A binder for this site must cover greasy side chains on an otherwise polar surface of strands, loops and helix, without stranding any charge or hydrogen-bonding group away from water. The target is a META domain-containing protein from a Pseudomonadota bacterium, and the binder is a 69-residue minibinder.

Target sequence: MRNAAIAFSLLLAACVNGPQTTGDDEPTPYIVGSWKLTSVAGAPVLGGTNPTRTLTSDGHANGNGGCNGFGGSYTRAGDTLTFSRMISTMMACTRPGFTSEQVMGQEHRFLSALNGQVRASQSDMNMLVLTASSGEALRFERAP

Starting binder: PGYEVPYPVYDEEDGEEEESTVRLIDSDDKNDTYRIRLDDGDEFTLRGPKPPPGEPQPRLRLLPRPPPQ

This is the structural model for those sequences.
């Protein structure tokens, strides 16, 4: 608190501050790297599909949607990522225990979210959430 | 280094499959990625093992652009 220090603002942060450890904004999400999708819109990913996504510092996005490889571009403005110009292979897959409709449907939801704007957030350096404008969330763990 | 491998491409925006040339122009085995170039000059990096030269490859799909916000 102030302490006395923050009239405030934000200088502040005012407001608030106190109440929390202030001044320390949540770090800008560290999105570069490889990520394994763990849930789509609240549903755990289908076992054995292993959808992944890699973001590079030069603005490329690539990965696998559980069946097809994909690639495209992204830009970043603060916590907002904008994906564009996505291309993928066109295979139909099944996986043991799941129908093609289940596997391809999960892939479609994943790739559709990567074809627009999302907001990135992190509570942990090894966890990442991308939230689409619809409010749907994709959750990831950092890949080893 | 890279090499060129032609692919057929389906453009979902047009709803048409067209005879297009897609060239594998580079690969990075360390990162398990490869880079392609479409006939319009756009380039993409995809993840996965690079296609072997001379073998038939899966068709490629260019996804539609997202709707405006």
């Amino acid at each position: 608190m102030r302490n006395a220090a923050i009239a405030f603002s934000l200088l502040l942060a005012a407001c608030v501050n106190g109440p929390q450890t202030t001044g320390d904004d949540e770090p800008t999400p560290y999105i570069v790297g490889s990520w394994k999708l763990t849930s789509v819109a609240g549903a755990p990913v289908l076992g054995g599909t292993n959808p992944t996504r890699t973001l590079t510092s030069d603005g490329h996005a690539n990965g696998n949607g559980g069946c097809n490889g994909f690639g495209g571009s992204y830009t970043r403005a603060g916590d907002t990522l904008t994906f564009s110009r996505m291309i993928s292979t066109m295979m139909a897959c099944t996986r043991p225990g799941f129908t093609s409709e289940q596997v391809m449907g999960q892939e479609h939801r994943f790739l559709s979210a990567l074809n627009g704007q999302v907001r990135a957030s992190q509570s942990d350096m090894n966890m990442l959430v991308l939230t689409a404008s619809s409010g749907e969330a994709l959750r990831f763990e950092r890949a080893p | 280094p890279g090499y060129e491998v032609p692919y057929p491409v389906y453009d979902e925006e047009d709803g048409e499959e067209e005879e297009s040339t897609v060239r594998l122009i580079d690969s990075d085995d360390k990162n398990d990625t490869y880079r392609i170039r479409l006939d319009d000059g756009d380039e993409f990096t995809l993840r996965g093992p690079k296609p072997p030269p001379g073998e038939p490859q899966p068709r490629l799909r260019l996804l539609p652009r997202p709707p405006p916000q």

Every structure and effect described here comes from computational prediction rather than measurement. Mutations are always in the binder, and each variant is built on and compared with the reference, the best design so far.

## Variant 1

Problem: What do the strand mutations S20V, L38Y, L46I and L63F do to the starting design?

Solution: Predicted affinity rises, and this becomes the reference. Leu63 touched only target Met86. Phe63 keeps its backbone hydrogen bond there and also reaches Phe70, Ile87, Ser88, Leu111, Leu114 and Asn115, suggesting that a broad ring suits this largely greasy pocket. Tyr38 trades target Ile87 for Arg85, Ile46 adds target Gly69, and Val20 makes no steady contact. No single mutation can be credited.

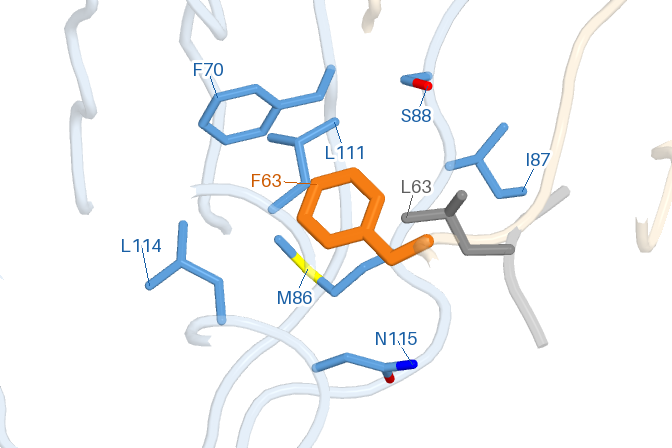
L63F near target Phe70, Met86 and Leu111, with the old side chain gray, the new one orange and target residues blue. These views use one predicted model apiece and draw its polar contacts as dashes; only those that persist from model to model count as bonds in the text.

## Variant 2

Problem: How does the new reference respond to Y10D, Y38L and F63I?

Solution: Predicted affinity is lower. Ile63 loses target Phe70, Leu114 and Asn115, probably because it cannot span the pocket as the ring does. Leu38 still meets target Arg85, but binder Asp42 loses its salt bridge to that residue. Position 10 has no steady contact in either form.

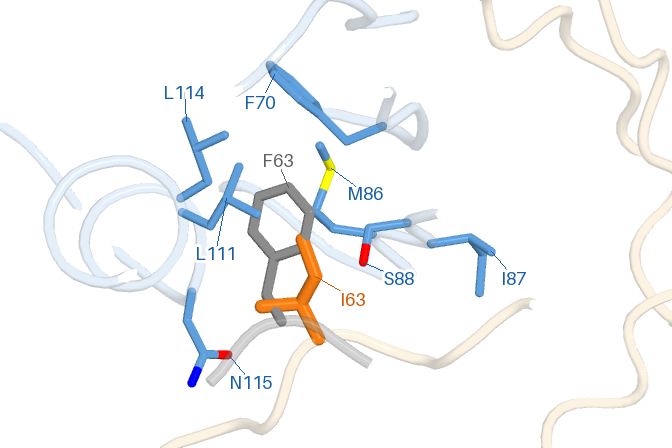
F63I with target Phe70, Met86 and Leu114.

## Variant 3

Problem: What follows from R59W, F63L and P64I, in and around strand 5?

Solution: Predicted affinity falls sharply. Leu63 packs against only target Met86 and Leu111, while Ile64 gives up the proline's contacts with target His108, Leu111 and Ser112. Trp59 gains target Thr89, which apparently cannot make up for the looser hold on the helix.

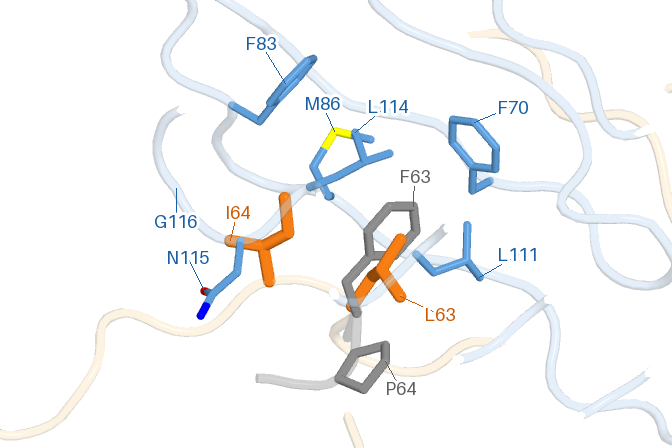
F63L and P64I with target Met86, Leu111 and Asn115.

## Variant 4

Problem: How do E43T in strand 4 and the loop mutations K50R and Q57K fare?

Solution: The set is computed to be favorable and becomes the reference. Thr43 loses a backbone hydrogen bond to target His60, Arg50 grazes target Met91 as the lysine did, and Lys57 has no steady partner. Elsewhere, binder Tyr38 gains a hydrogen bond to the backbone of target Arg85, but Phe63 loses target Phe70 and Ser88. These mixed shifts leave the gain unexplained.

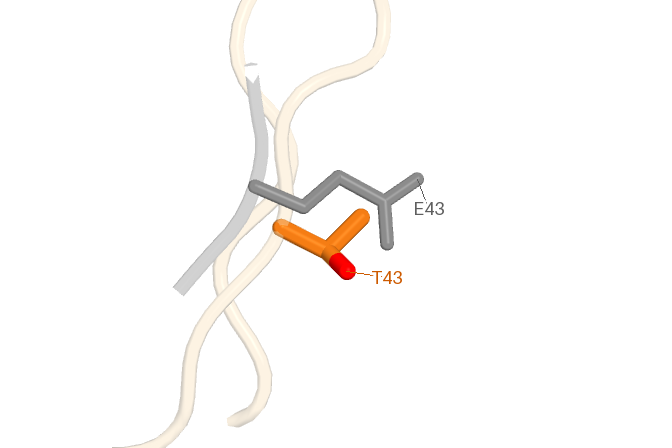
E43T, with no target residue close enough to draw.

## Variant 5

Problem: What happens with D40Y, D42H, P49Q and L60N?

Solution: Predicted affinity is far lower, and the binder can no longer be placed reliably. In the reference, both aspartates form salt bridges with target Arg85, Pro49 rests on target Cys67 and Met91, and Leu60 covers target Ile87 and Thr89. Removing two negative charges and two nonpolar side chains plausibly undoes several anchors at once.

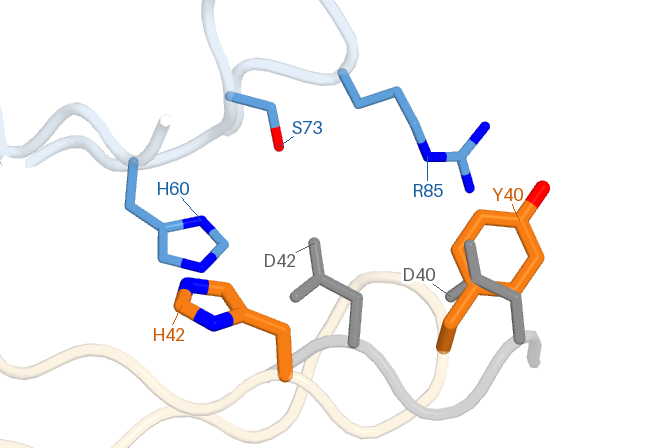
D40Y and D42H with target His60, Ser73 and Arg85.

## Variant 6

Problem: Where do Y38R, R47F, L60F and F63H take the design?

Solution: They are computed to be strongly unfavorable. Arg38 brings a positive charge beside target Arg85, inviting repulsion. His63, smaller and more polar than phenylalanine, loses target Ile87 and Asn115. Phe47 lacks the earlier backbone hydrogen bond to target Gly69, while Phe60 keeps the leucine's partners.

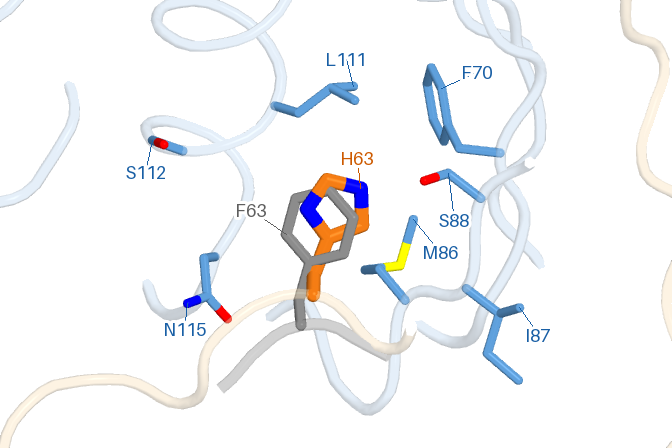
F63H with target Met86, Ile87 and Leu111.

## Variant 7

Problem: What is the effect of Y38L, F44Y and I46L, in strands 3 and 4?

Solution: Predicted affinity falls steeply. Tyr44 adds hydrogen bonds to target Ser73 and the Arg85 backbone, and Leu46 adds target Gly69 and Ile87. However, Leu38 leaves target Arg85 for Ile87, and binder Asp42 loses its salt bridge. Disturbing the arrangement around that arginine may cost more than the new contacts return.

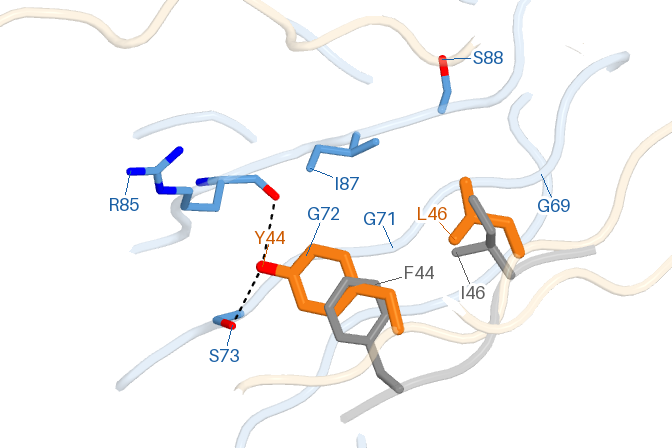
F44Y and I46L with target Ser73, Arg85 and Ile87.

## Variant 8

Problem: What comes of G15D and T21K, both in strand 2?

Solution: Predicted affinity is higher, making this the reference. Neither position touches the target steadily, before or after. Binder Ile46 gains target Gly69 and Ile87, and binder Pro58 gains target Thr89, while other contacts lapse. An indirect effect through the binder's fold is possible, but the contacts do not establish it.

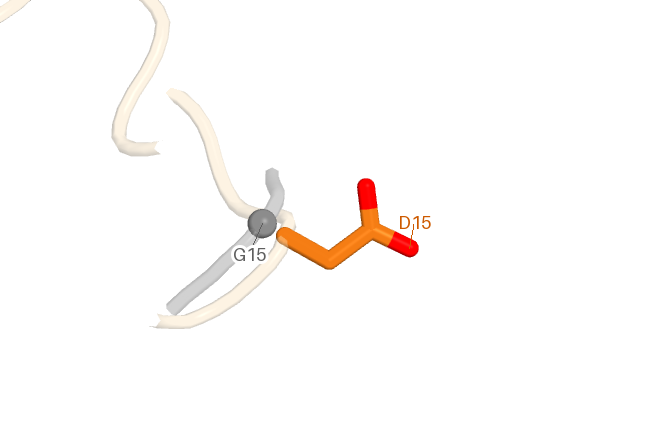
G15D, with no target residue within drawing range.

## Variant 9

Problem: How does this reference take P8R in strand 1, together with E13D and E19D?

Solution: The result is a large fall in predicted affinity. None of these positions has a steady target contact in either design. Binder Phe44 loses target His60, and binder Arg59 stops packing against target Met90. Proline restricts the backbone, so replacing it might loosen the fold.

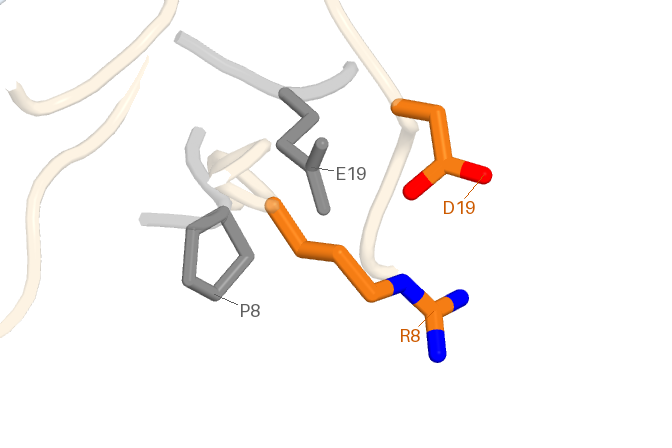
P8R and E19D, with no target residue near enough to show.

## Variant 10

Problem: What if P8R is paired with D11N instead?

Solution: This pair is computed to be highly unfavorable. Both positions remain without steady target contacts, yet neighboring Val9 loses target Ile87, and binder Asp42 and Thr43 lose hydrogen bonds to target Ser73 and His60. Strand 1 may help position the contacting residues.

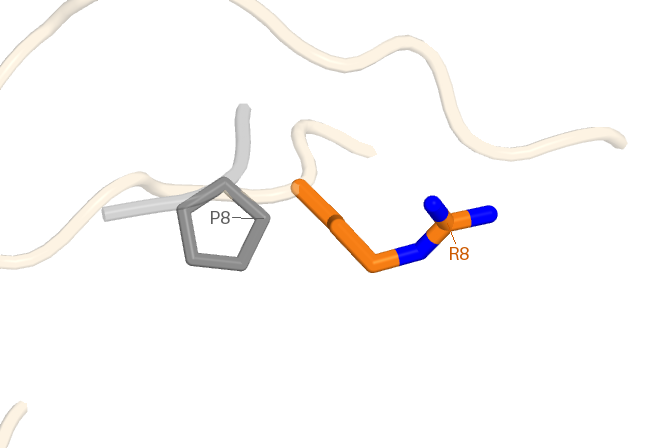
P8R, with no target residue close enough to draw.

## Variant 11

Problem: What do D40E, T43A, R47Q and F63Y do together?

Solution: Predicted affinity is much lower. Tyr63 packs against target Leu111 alone, suggesting that its hydroxyl fits the greasy pocket poorly. Glu40 keeps the aspartate's charge but loses the salt bridge to target Arg85, as does the unchanged Asp42. Ala43 and Gln47 preserve their predecessors' contacts.

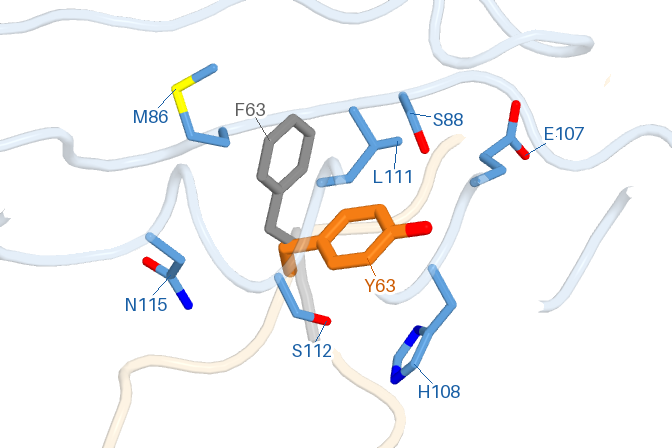
F63Y with target Met86, Leu111 and Asn115.

## Variant 12

Problem: How do the strand mutations V9A, I46M and F63R turn out?

Solution: Predicted affinity falls a long way. Ala9 and Met46 both lose target Ile87. Arg63 gains a hydrogen bond to target Ser112 but loses Phe70 and Leu114, and holding a charge among nonpolar side chains is probably costly.

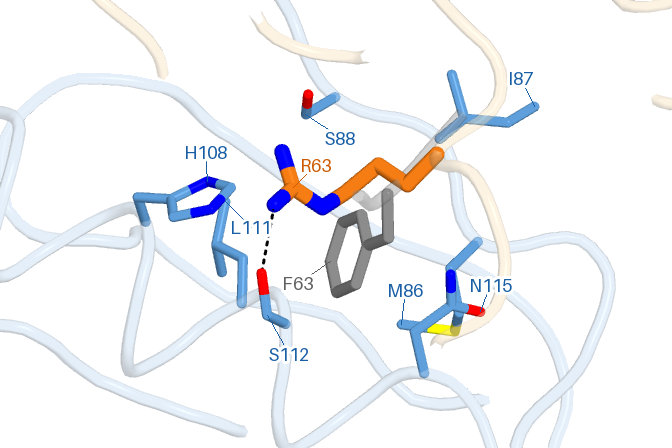
F63R with target Met86, Leu111 and Ser112.

## Variant 13

Problem: What happens with just P8R and E13D?

Solution: Predicted affinity is again far lower. Neither position contacts the target steadily, and the only loss is binder Phe44's contact with target His60, which hardly explains the drop. P8R is common to variants 9, 10 and 13, making it the likeliest cause, although it never appears alone.

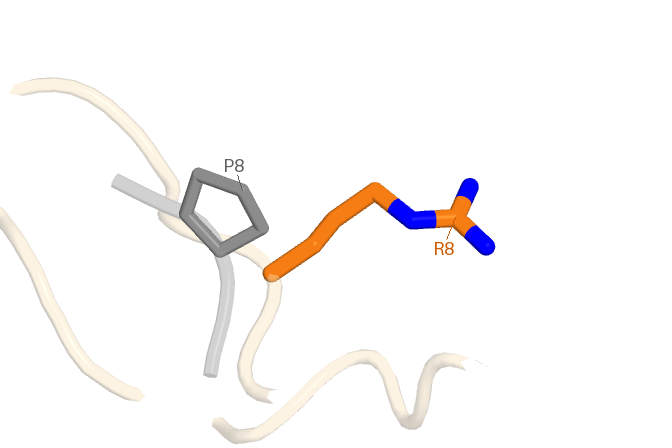
P8R, with no target residue within drawing range.

## Variant 14

Problem: What results from F44S in strand 4 and F63L in strand 5?

Solution: The combination is computed to be very unfavorable. Phe44 lay across target His60, Gly71, Gly72 and Arg85, whereas Ser44 offers only a hydrogen bond to the Gly72 backbone. Glycines leave a flat surface that a ring can cover and serine presumably cannot. Leu63 also loses target Phe70, Ile87, Ser88 and Leu114.

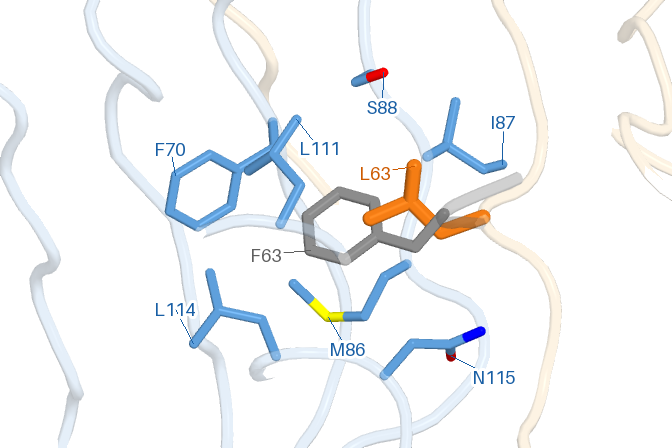
F63L with target Phe70, Ile87 and Leu114.

## Variant 15

Problem: How does the binder handle P49S, F63L, P64L and P66S?

Solution: Predicted affinity falls heavily. Ser49 swaps packing against target Cys67 for hydrogen bonds to it. Leu63 again covers less of the pocket, Leu64 leaves target His108 and Ser112, and Ser66, like the proline, only brushes the target. Losing three prolines may also make the chain floppier.

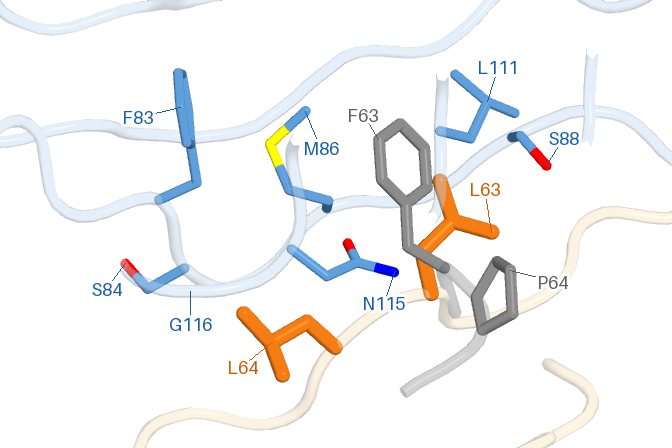
F63L and P64L with target Met86, Leu111 and Asn115.

## Variant 16

Problem: What do the aliphatic swaps V9I and I46L bring?

Solution: They bring a much lower predicted affinity. Ile9 still touches target Ile87, and Leu46 keeps target Phe70 and Ile87 while trading Gly69 for Gly71. Binder Pro49 loses target Cys67. Such small shifts do not explain the drop, though isoleucine's branching near the backbone may suit strand 4 better than leucine's shape.

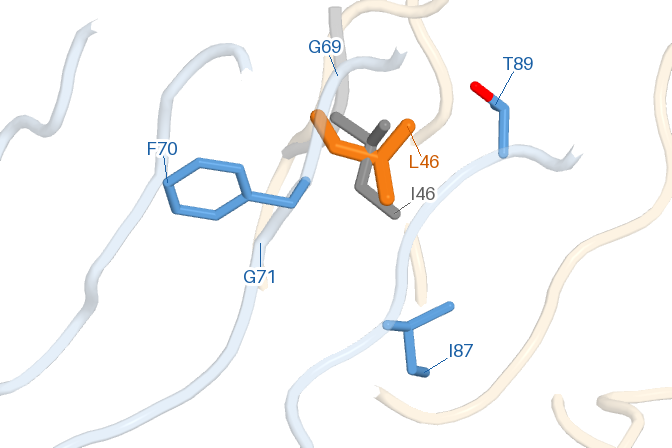
I46L with target Gly69, Phe70, Gly71 and Ile87.

## Variant 17

Problem: What is the outcome of D42E, F44L, P49Y and L62K?

Solution: This set is computed to be markedly unfavorable. Glu42 retains the salt bridge to target Arg85, but it and Leu44 both lose target His60, as does binder Thr43. Tyr49 loses target Cys67, while position 62 stays marginal. Strand 4 appears to lose its grip at both ends.

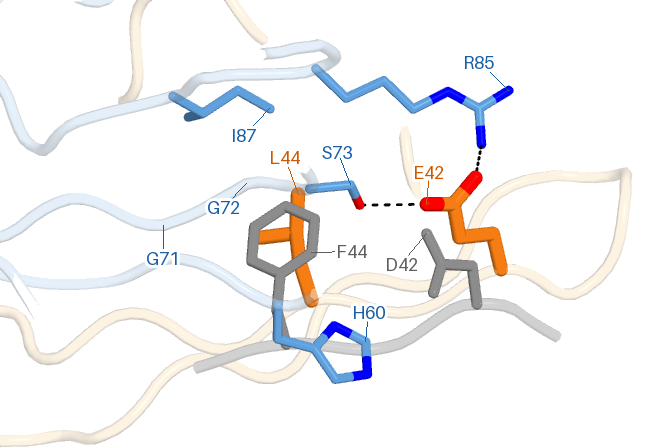
D42E and F44L with target His60, Ser73 and Arg85.

## Variant 18

Problem: How do R59F and F63M compare with the reference?

Solution: Predicted affinity is lower by a wide margin. Phe59 keeps the backbone hydrogen bond to target Met90 but stops packing against it. Met63 retains much of the pocket, losing target Ser88 and Leu114. A flexible chain may fill the space less well than a rigid ring, though either mutation could be responsible.

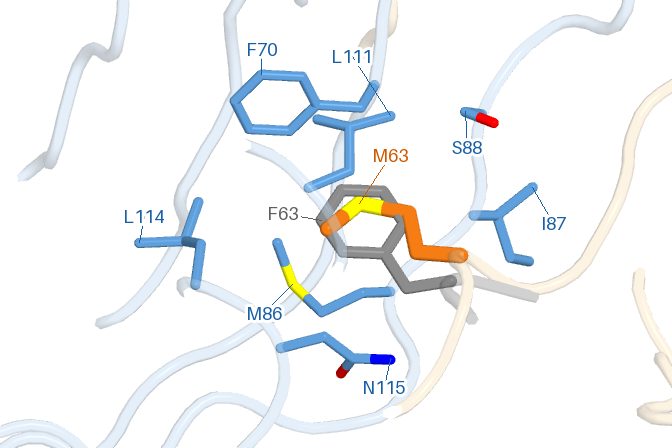
F63M with target Phe70, Ser88 and Leu114.

## Variant 19

Problem: What do Y7F, Y10D, E13D and F63I produce?

Solution: Predicted affinity falls substantially. Phe7 gains contacts with target Met90 and Met91, while positions 10 and 13 still have none that last. Ile63 loses target Phe70 and Leu114, as in variant 2, which probably contributes to the fall.

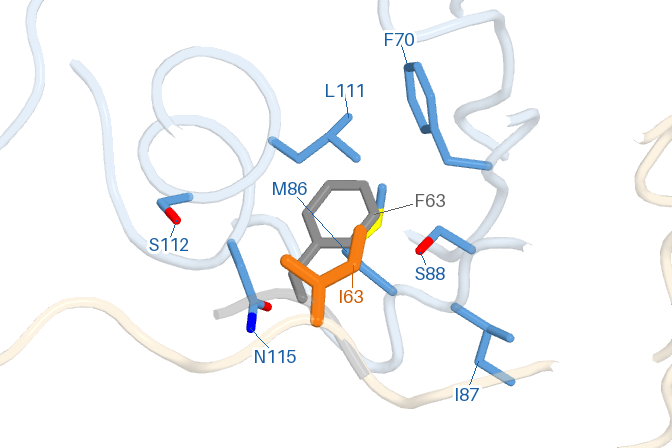
F63I with target Phe70, Leu111 and Asn115.

## What the target wants

The best design is variant 8, whose modelled interface is confident and whose predicted affinity is far higher than the start's. It carries G15D, S20V, T21K, L38Y, E43T, L46I, K50R, Q57K and L63F.

Final binder: PGYEVPYPVYDEEDDEEEEVKVRLIDSDDKNDTYRIRYDDGDTFTIRGPRPPPGEPKPRLRLFPRPPPQ

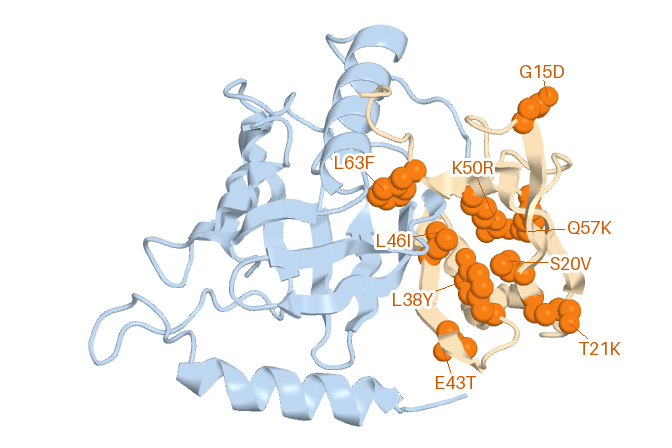
The final complex, with the target pale blue, the binder pale orange and side chains that differ from the start as orange spheres.

Because mutations always came in groups, each preference is an inference. The predictions most consistently favor phenylalanine at binder position 63, in the pocket lined by target Phe70, Met86, Leu111 and Leu114, with Pro64 against the helix. Every variant replacing that ring, whether with an aliphatic, polar or charged residue or with tyrosine, has lower predicted affinity.

Binder Arg59, Arg61 and Phe63 pair through their backbones with target Met90, Ser88 and Met86. Around them, the predictions favor nonpolar Val9, Ile46 and Leu60 against target Ile87, Phe44 over target Gly71 and Gly72, and Pro49 against target Cys67 and Met91. Beside target Arg85, they favor the short acidic side chains of Asp40 and Asp42, together with aromatic Tyr38.

The predictions argue against adding positive charge near target Arg85, trading nonpolar packing for hydrogen bonds, and replacing binder Pro8 with arginine, even though that position makes no steady contact with the target.